A tryptophan on a helix is the most distinctive residue of the site considered here, on a NIPSNAP domain-containing protein from Lactobacillaceae. The site also takes in strands bearing glutamates and a loop rich in small nonpolar residues.

The target sequence is: MTIELEGFAVKPDKLTVAHEWLAFLREHTAAVNQTLVPEHLSREQIFSVTIGSRLYLCWYSDAFAPAEQAVTASRDPIDQQHVRYWNECIDESVPSLKFNLENSFVNPNID

The starting design, a 76-residue minibinder, is: NDALEQLRQRRRYLNFMFARQIRRVLRFSVAEDGDDDGYFASEEEKQRALERLMRQRDFDMAELDAEIEEVEREQQ

Predicted structure:
């Protein structure tokens, strides 16, 4: 299993749209959950943090295997809207925050 | 043009997603002597997984680039 955490800066003038994006993903939970299947993710979580005056959206993922399919079909309207939010909100000129997993401890009594 | 911009947005996103997936494959370990905790049975198996992923990337990007070029010609 591999755990990844990466944070992406939101454009300063797109904070409201970023919150709309997060609500959109929540409103489509079933569809989003289905995207985890071909990606071989057991869990995906999105966190937010403000560092200085900049909002970051941080994707946590727990992959149990390399993805079976790297990218889902582009014709799905939900996926198309997700891509539009990404391009509108994410400031690609700001380097992402890449987190290294240093230690991982698990409760031996939980499967 | 909305169609062209949507294709360019898709291209940027796709490129990012493939880079992320390649990085993920690289993080899975290869089994070593006396240790079967690795995900891949051999370095060759891991390399095959990377090559498969890169071939899919190249194919998808080429298709998308062809679509972008077609739309650009229609608008020029």
């Amino acid at each position: 299993m591999t755990i990844e955490l990466e944070g992406f800066a939101v454009k300063p003038d797109k904070l409201t749209v970023a919150h709309e994006w997060l609500a959109f993903l929540r409103e489509h939970t079933a569809a989003v959950n289905q995207t985890l299947v071909p990606e071989h993710l057991s869990r995906e979580q999105i966190f937010s943090v403000t560092i200085g005056s900049r909002l970051y959206l941080c994707w946590y993922s727990d992959a149990f295997a390399p993805a079976e399919q790297a990218v889902t079909a582009s014709r799905d309207p939900i996926d198309q809207q997700h891509v539009r939010y990404w391009n509108e909100c994410i400031d690609e000129s700001v380097p992402s925050l890449k987190f290294n997993l240093e230690n991982s401890f698990v409760n031996p009594n939980i499967d | 043009n909305d169609a062209l911009e949507q294709l360019r947005q898709r291209r940027r996103y796709l490129n990012f997603m493939f880079a992320r997936q390649i990085r993920r494959v690289l993080r899975f370990s290869v089994a070593e002597d006396g240790d079967d905790d690795g995900y891949f049975a051999s370095e060759e198996e891991k390399q095959r997984a990377l090559e498969r992923l890169m071939r899919q990337r190249d194919f998808d990007m080429a298709e998308l680039d062809a679509e972008i070029e077609e739309v650009e010609r229609e608008q020029q």

The binder's first helix runs from that tryptophan, Trp86, across the target's strands, and the binder's following loop meets the target loop around Pro66. Every structure and every change in binding described here is computed, and none is measured. Each candidate is made from and compared with the parent, the best design so far. Mutations are always in the binder.

## Arg24Asn

The first candidate, Arg24Asn, ranks far worse than the starting design. Arg24, on the first helix, lies against the target's Ala63 and forms a salt bridge with its Glu4. With asparagine the binder cannot be placed reliably, plausibly because the short, neutral amide has neither the reach nor the charge for this acidic strand.

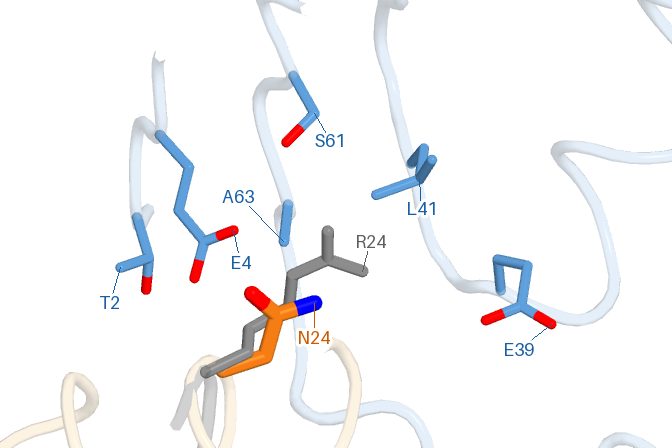
Arg24Asn, with the old side chain gray, the new one orange and target residues, including Glu4 and Ala63, blue. Only one of the repeated predictions is pictured each time, with dashes for its possible hydrogen bonds; the description keeps to bonds found in a majority of the models.

## Arg12Val/Tyr13Arg/Leu53Ile

Together, Arg12Val/Tyr13Arg/Leu53Ile rank far worse. In the parent's first helix, Arg12 hydrogen-bonds to the target's Asn87, while Tyr13 bonds to its His82 and rests against its Val83 and Trp86. Leu53, on the second helix, only grazes target Ala70. No dependable complex emerges. Disrupted contact with the target helix is a likely cause, but the mutations cannot be judged separately.

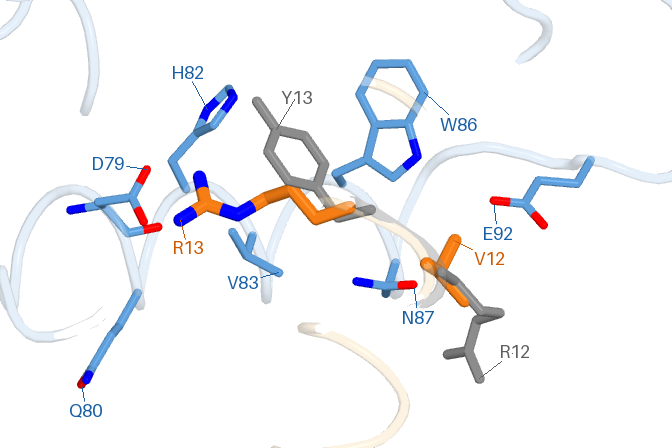
Arg12Val and Tyr13Arg, laid onto the parent's pose, near target His82, Val83, Trp86 and Asn87.

## Arg12Leu

On its own, Arg12Leu ranks far worse than the parent. Leucine's side chain cannot supply the hydrogen bond that arginine makes to target Asn87, and the binder's placement becomes uncertain. This suggests that the position needs a long, polar donor.

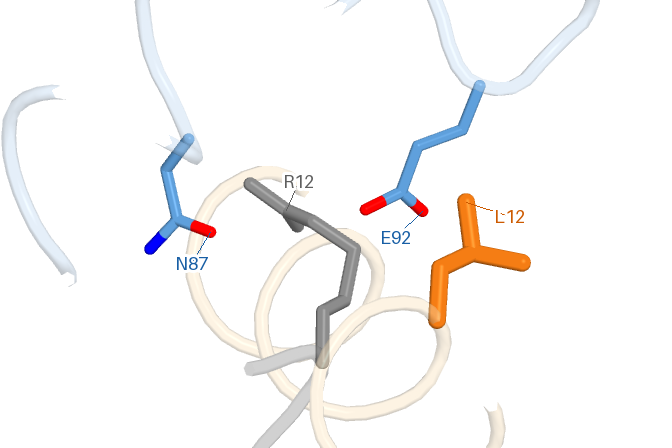
Arg12Leu beside the target's Asn87 and Glu92.

## Phe28Ile

With Phe28Ile, the design ranks far worse. From the binder's loop, Phe28 covers the target's Met1 and Thr2 and the stretch from Ala63 to Pro66. The isoleucine variant finds no convincing position on the target. Hydrophobicity alone seems insufficient, perhaps because a compact, branched side chain cannot span the same surface as a flat ring.

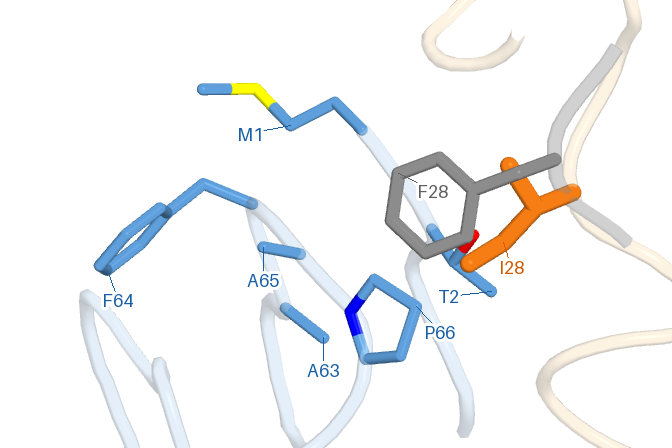
Phe28Ile among target Met1, Thr2 and Ala63 to Pro66.

## Arg20Ala

Arg20Ala also ranks far worse. In the parent, this first-helix arginine only brushes the target's Glu4 and Trp59, yet truncating it leaves the complex poorly defined. Such slight contacts do not explain the result, although positive charge near the acidic strands may matter.

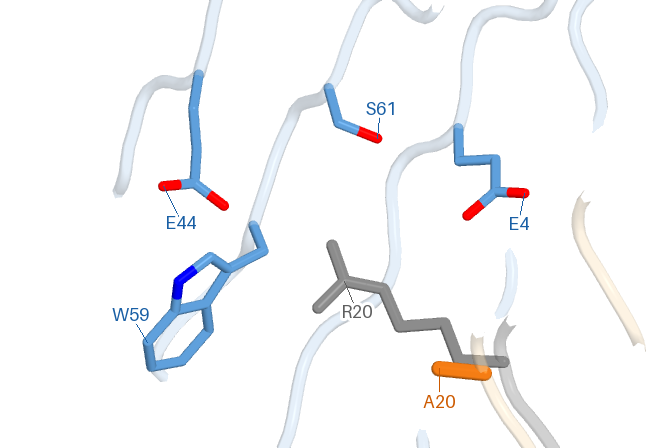
Arg20Ala with target Glu4, Glu44, Trp59 and Ser61.

## Phe16Met

The Phe16Met candidate ranks worse. Phe16, midway along the first helix, sits against two target aromatics, Phe8 and Trp86. Methionine is still nonpolar but is flexible and may fit them less well. Its own contacts are unknown, since the modelled placement is unreliable.

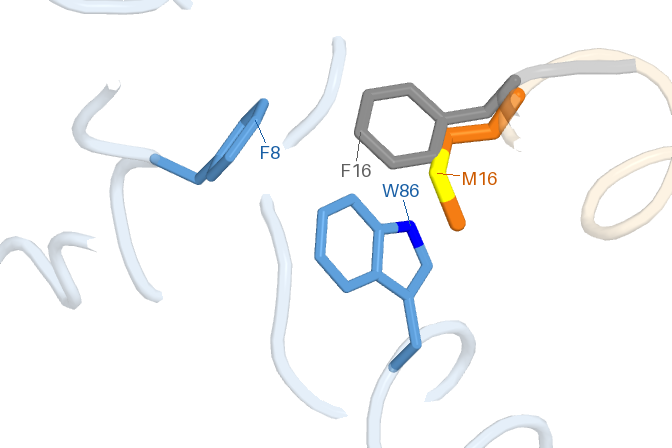
Phe16Met next to target Phe8 and Trp86.

## Tyr13Phe

Tyr13Phe removes a single hydroxyl group and ranks far worse. The ring that lay against the target's His82, Val83 and Trp86 remains, but it can no longer hydrogen-bond to His82, and no trustworthy binding mode is found. The hydroxyl therefore appears to help fix the ring on the target helix.

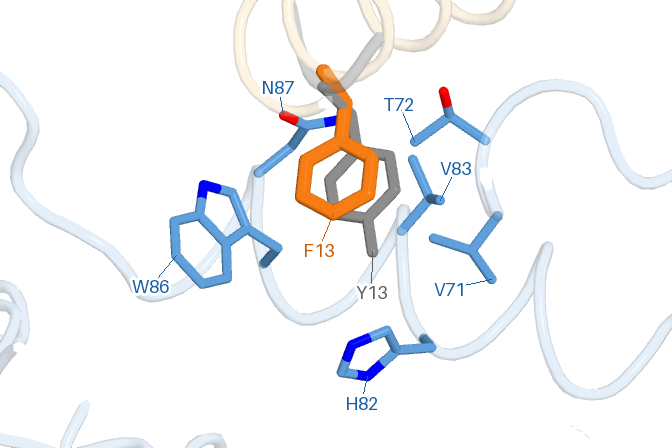
Tyr13Phe with the target's His82, Val83 and Trp86.

## Arg10Gln

Arg10Gln ranks about level with the parent, which remains the starting design. Arg10, early in the first helix, forms a salt bridge with target Asp79, bonds to the backbone of Thr72 and touches Val83. Glutamine merely skims the target's Ala73, Ser74, Gln80 and Val83. Meanwhile binder Leu14 gains contact with target Thr72, and binder Phe18 loses target Val71. The arginine's polar contacts seem to bring little net benefit, as is common where water competes for them.

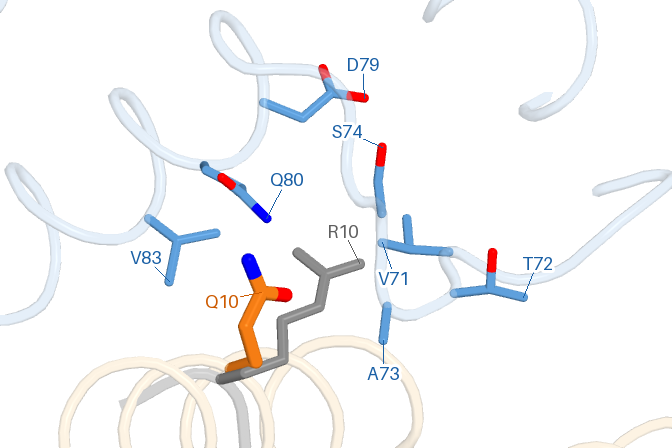
Arg10Gln near target Thr72, Ala73, Asp79 and Val83.

## Phe16Thr

Phe16Thr ranks far better and becomes the parent. Threonine trades the ring's contacts with target Phe8 and Trp86 for a hydrogen bond to target Glu92. Its neighbours take over the aromatics: binder Met17 now reaches Trp86, and binder Arg20 lies against Phe8 and the target's Glu6. A small polar residue may thus both add a bond and let the helix settle, neither of which the longer, nonpolar methionine would readily do.

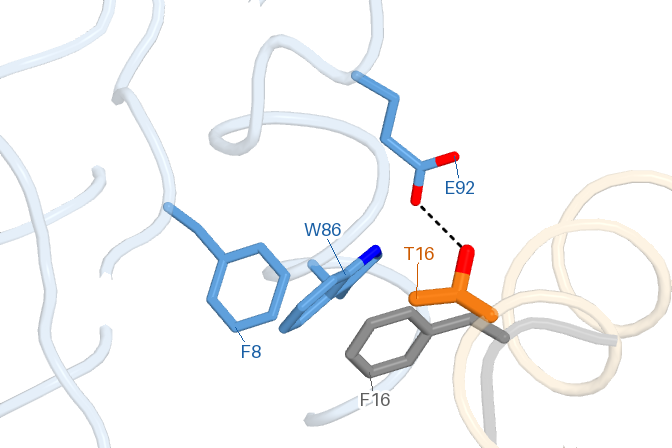
Phe16Thr with target Phe8, Trp86 and Glu92.

## Tyr39Ala

Against this new parent, Tyr39Ala ranks worse. Tyr39, in the binder's loop, rests on the target's Ala65 and Pro66, whereas alanine makes no lasting contact. Aromatic rings stack well on proline, and that loss probably accounts for the decline. Binder Leu14 also loses target Val71, and although binder Arg23 is no longer close to the like-charged target Lys98, any relief is insufficient.

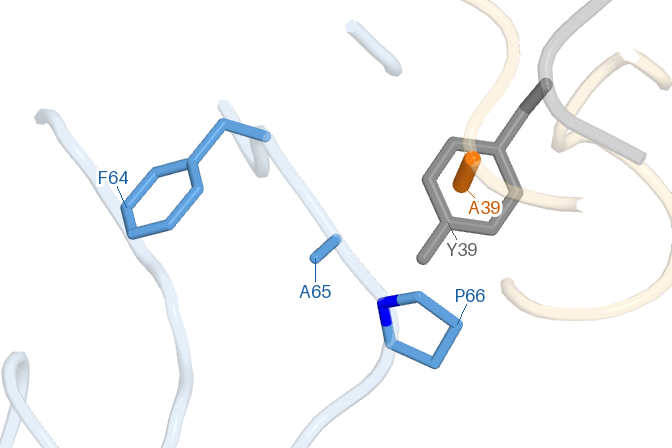
Tyr39Ala beside target Phe64, Ala65 and Pro66.

## Phe18Tyr

Adding a hydroxyl through Phe18Tyr makes the design rank worse. Phe18, on the first helix, touches Ala70 and Val71 in the target loop, and tyrosine keeps only Val71. These nonpolar side chains offer a hydroxyl no partner, which may cause the ring to shift.

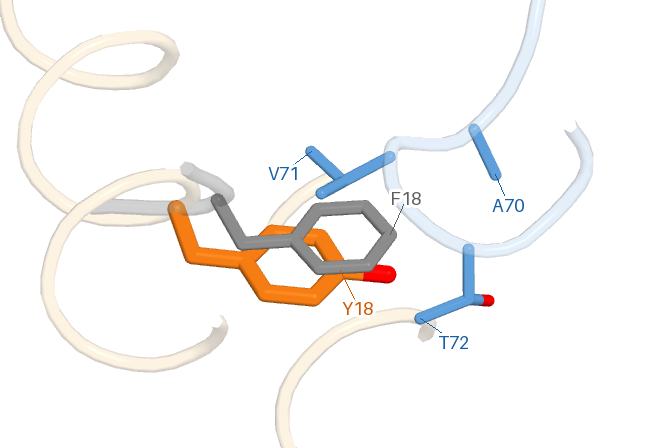
Phe18Tyr near target Ala70, Val71 and Thr72.

## Tyr39Leu

Tyr39Leu ranks worse than the parent. Like alanine, leucine fails to hold the tyrosine's contact with target Ala65 and Pro66. Binder Leu14 and Arg27 also lose their packing against target Val71 and Glu4, respectively. The two substitutions together suggest that an aliphatic side chain cannot stand in for the tyrosine ring.

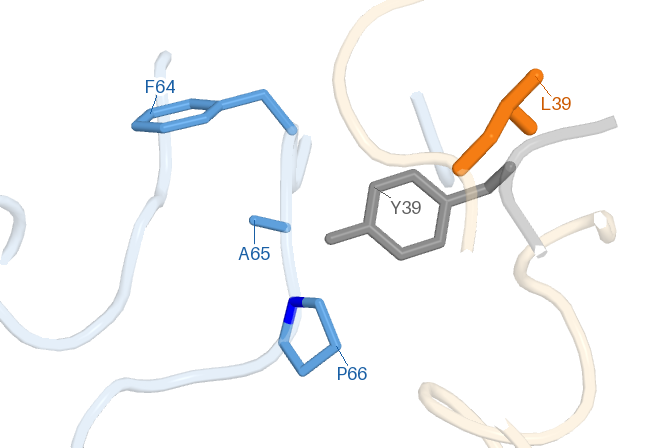
Tyr39Leu with the target's Phe64, Ala65 and Pro66.

## Met17Leu

The candidate carrying Met17Leu ranks far worse. From the first helix, Met17 bridges Val71 in the target loop and Trp86 on the target helix. With leucine, the prediction no longer settles on a clear complex. Methionine's slender, unbranched chain probably fits a space that a shorter, forked one cannot.

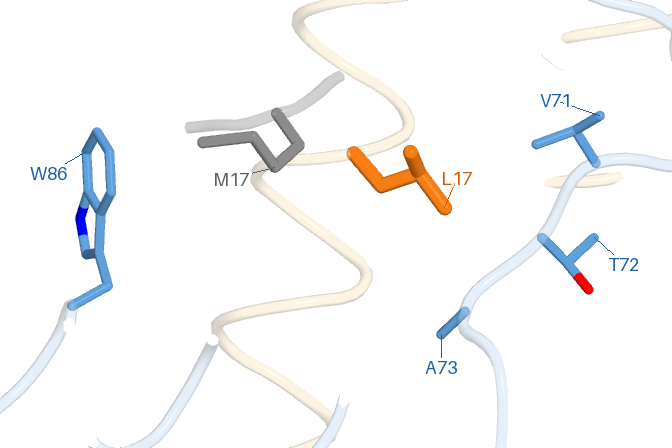
Met17Leu among target Val71, Thr72, Ala73 and Trp86.

## Arg27Lys

Arg27Lys leaves the ranking essentially unchanged and is not carried forward. At the end of the first helix, lysine keeps the arginine's contact with target Thr2 and its salt bridge to target Glu4, giving up only the packing against that glutamate. Either long, positive side chain appears to serve.

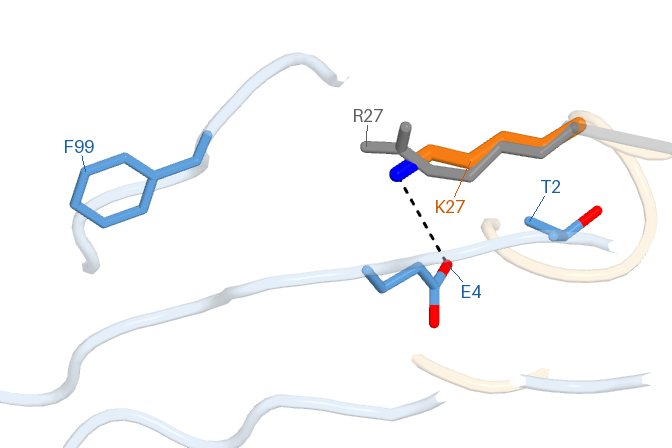
Arg27Lys near target Thr2, Glu4 and Phe99.

## Gln9Met/Arg10Leu/Glu63Arg

The triple mutant Gln9Met/Arg10Leu/Glu63Arg ranks better, and all three changes pass into the parent. On the first helix, Met9 preserves the glutamine's packing and backbone hydrogen bond with target Asn87 and adds contact with target Arg84. Leu10 stays against target Ala73 but gives up the arginine's polar links to Thr72, Ser74 and Asp79. Binder Gln6 gains a hydrogen bond to Arg84, while position 63, on the second helix, has no persistent target contact before or after. Added nonpolar packing may explain the gain, though no single mutation can be credited.

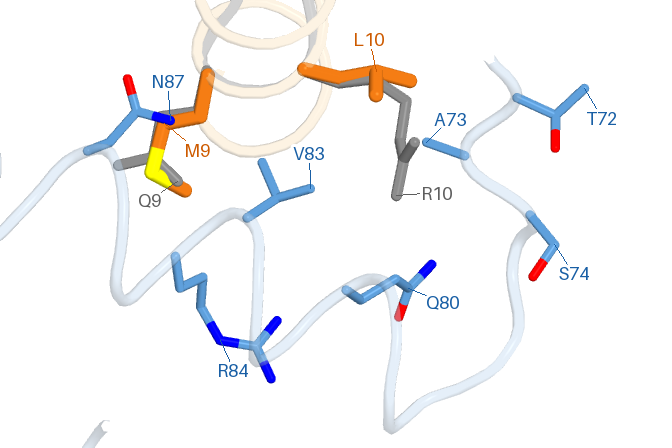
Gln9Met and Arg10Leu with target Ala73, Val83, Arg84 and Asn87.

## Phe28Arg

Phe28Arg ranks far worse than the updated parent. It puts a flexible, charged side chain where the ring covered the target's Met1, Thr2 and Ala63 to Pro66, and the binder's position becomes doubtful. As with isoleucine, the likely reading is that this largely nonpolar patch needs a broad aromatic face.

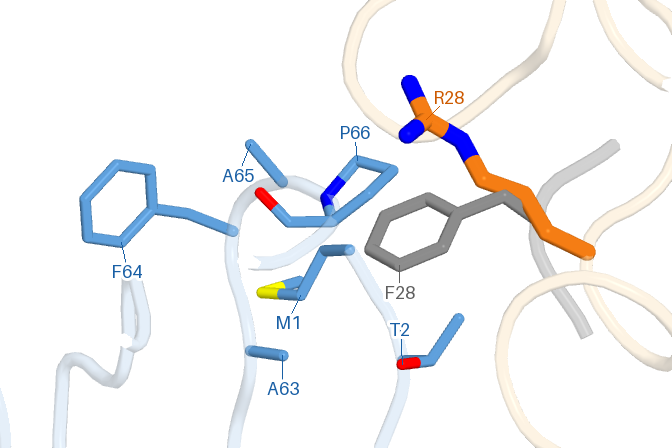
Phe28Arg, laid onto the parent's pose, near target Met1, Thr2 and Ala63 to Pro66.

## Arg27Val

With Arg27Val, the candidate ranks worse. Valine still touches target Thr2 but no longer reaches Glu4. Elsewhere, binder Gln6 loses its bond to target Arg84, and binder Arg20 its packing against target Glu6. Since lysine is tolerated here, length, positive charge or both seem to be what valine lacks.

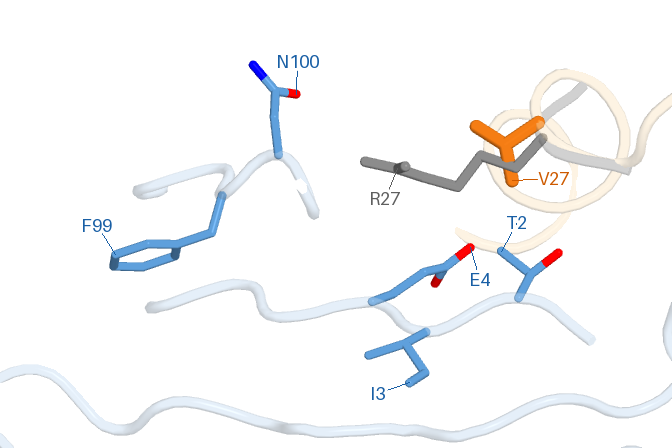
Arg27Val beside target Thr2, Ile3 and Glu4.

## Gln6Tyr

Gln6Tyr ranks better and is adopted as the parent. Near the start of the first helix, the glutamine's hydrogen bond to target Arg84 gives way to a ring lying across the target's Gln80, Val83 and Arg84. Binder Leu10 and Arg24 gain contact with target Val83 and Ala63, respectively, although binder Met9 loses its backbone bond to target Asn87. Broader coverage of the target helix appears to outweigh the lost hydrogen bonds.

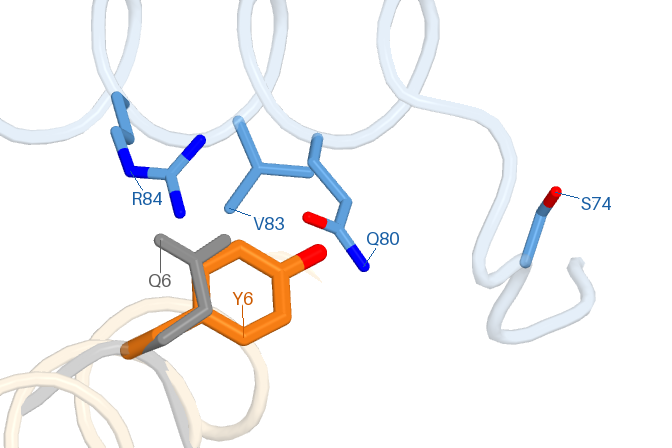
Gln6Tyr with target Gln80, Val83 and Arg84.

## Leu10Asp

Leu10Asp ranks far worse. Leucine sits against the target's Ala73 and Val83, whereas aspartate scarcely reaches Val83, and binder Phe18 loses target Ala70 as well. Arginine and glutamine are both tolerated here in earlier designs, so polarity alone is an unlikely cause. A short, negative side chain near the target's Asp79 is a more plausible one.

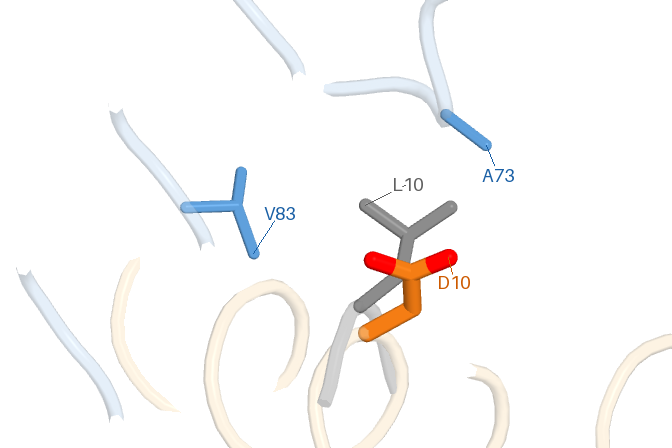
Leu10Asp next to target Ala73 and Val83.

## What the target favors

The best design overall is the Gln6Tyr candidate, which carries Gln6Tyr/Gln9Met/Arg10Leu/Phe16Thr/Glu63Arg. It ranks far better than the start, and its interface is predicted with confidence.

Its sequence is: NDALEYLRMLRRYLNTMFARQIRRVLRFSVAEDGDDDGYFASEEEKQRALERLMRQRDFDMARLDAEIEEVEREQQ

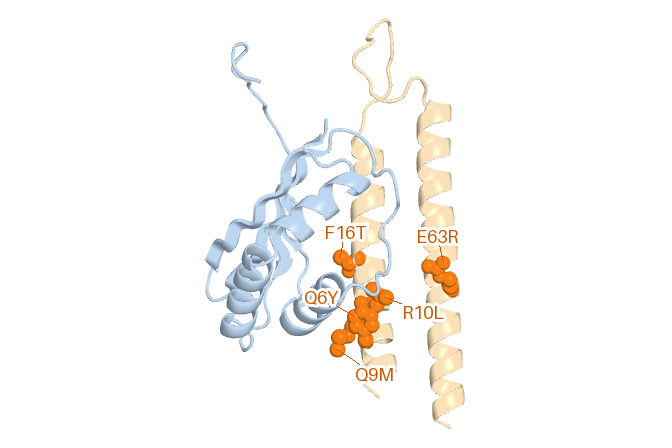
The whole final complex, with the target pale blue, the binder pale orange and side chains that differ from the start as orange spheres.

Along the target helix, the predictions favor a binder with tyrosines at positions 6 and 13, the latter bonding to target His82, and an arginine at 12 for target Asn87. Methionine at 9 and leucine at 10 suit this surface too, though their benefit is seen only in combination with Glu63Arg. Beside target Trp86, the preferred pairing is a small, hydrogen-bonding threonine at 16 with a flexible methionine at 17.

Over the strand bearing the target's Glu4 and Glu6, predicted binding relies on long, positive side chains: arginine at binder positions 20 and 24, and arginine or lysine at 27. The nonpolar target loop is best met by the binder's aromatic Phe18, Phe28 and Tyr39. The predictions disfavor replacing those basic residues with short neutral ones, exchanging the rings at 28 and 39 for nonaromatic side chains, removing the hydroxyl at 13 or adding one at 18, and placing bulk at 16, leucine at 17 or aspartate at 10.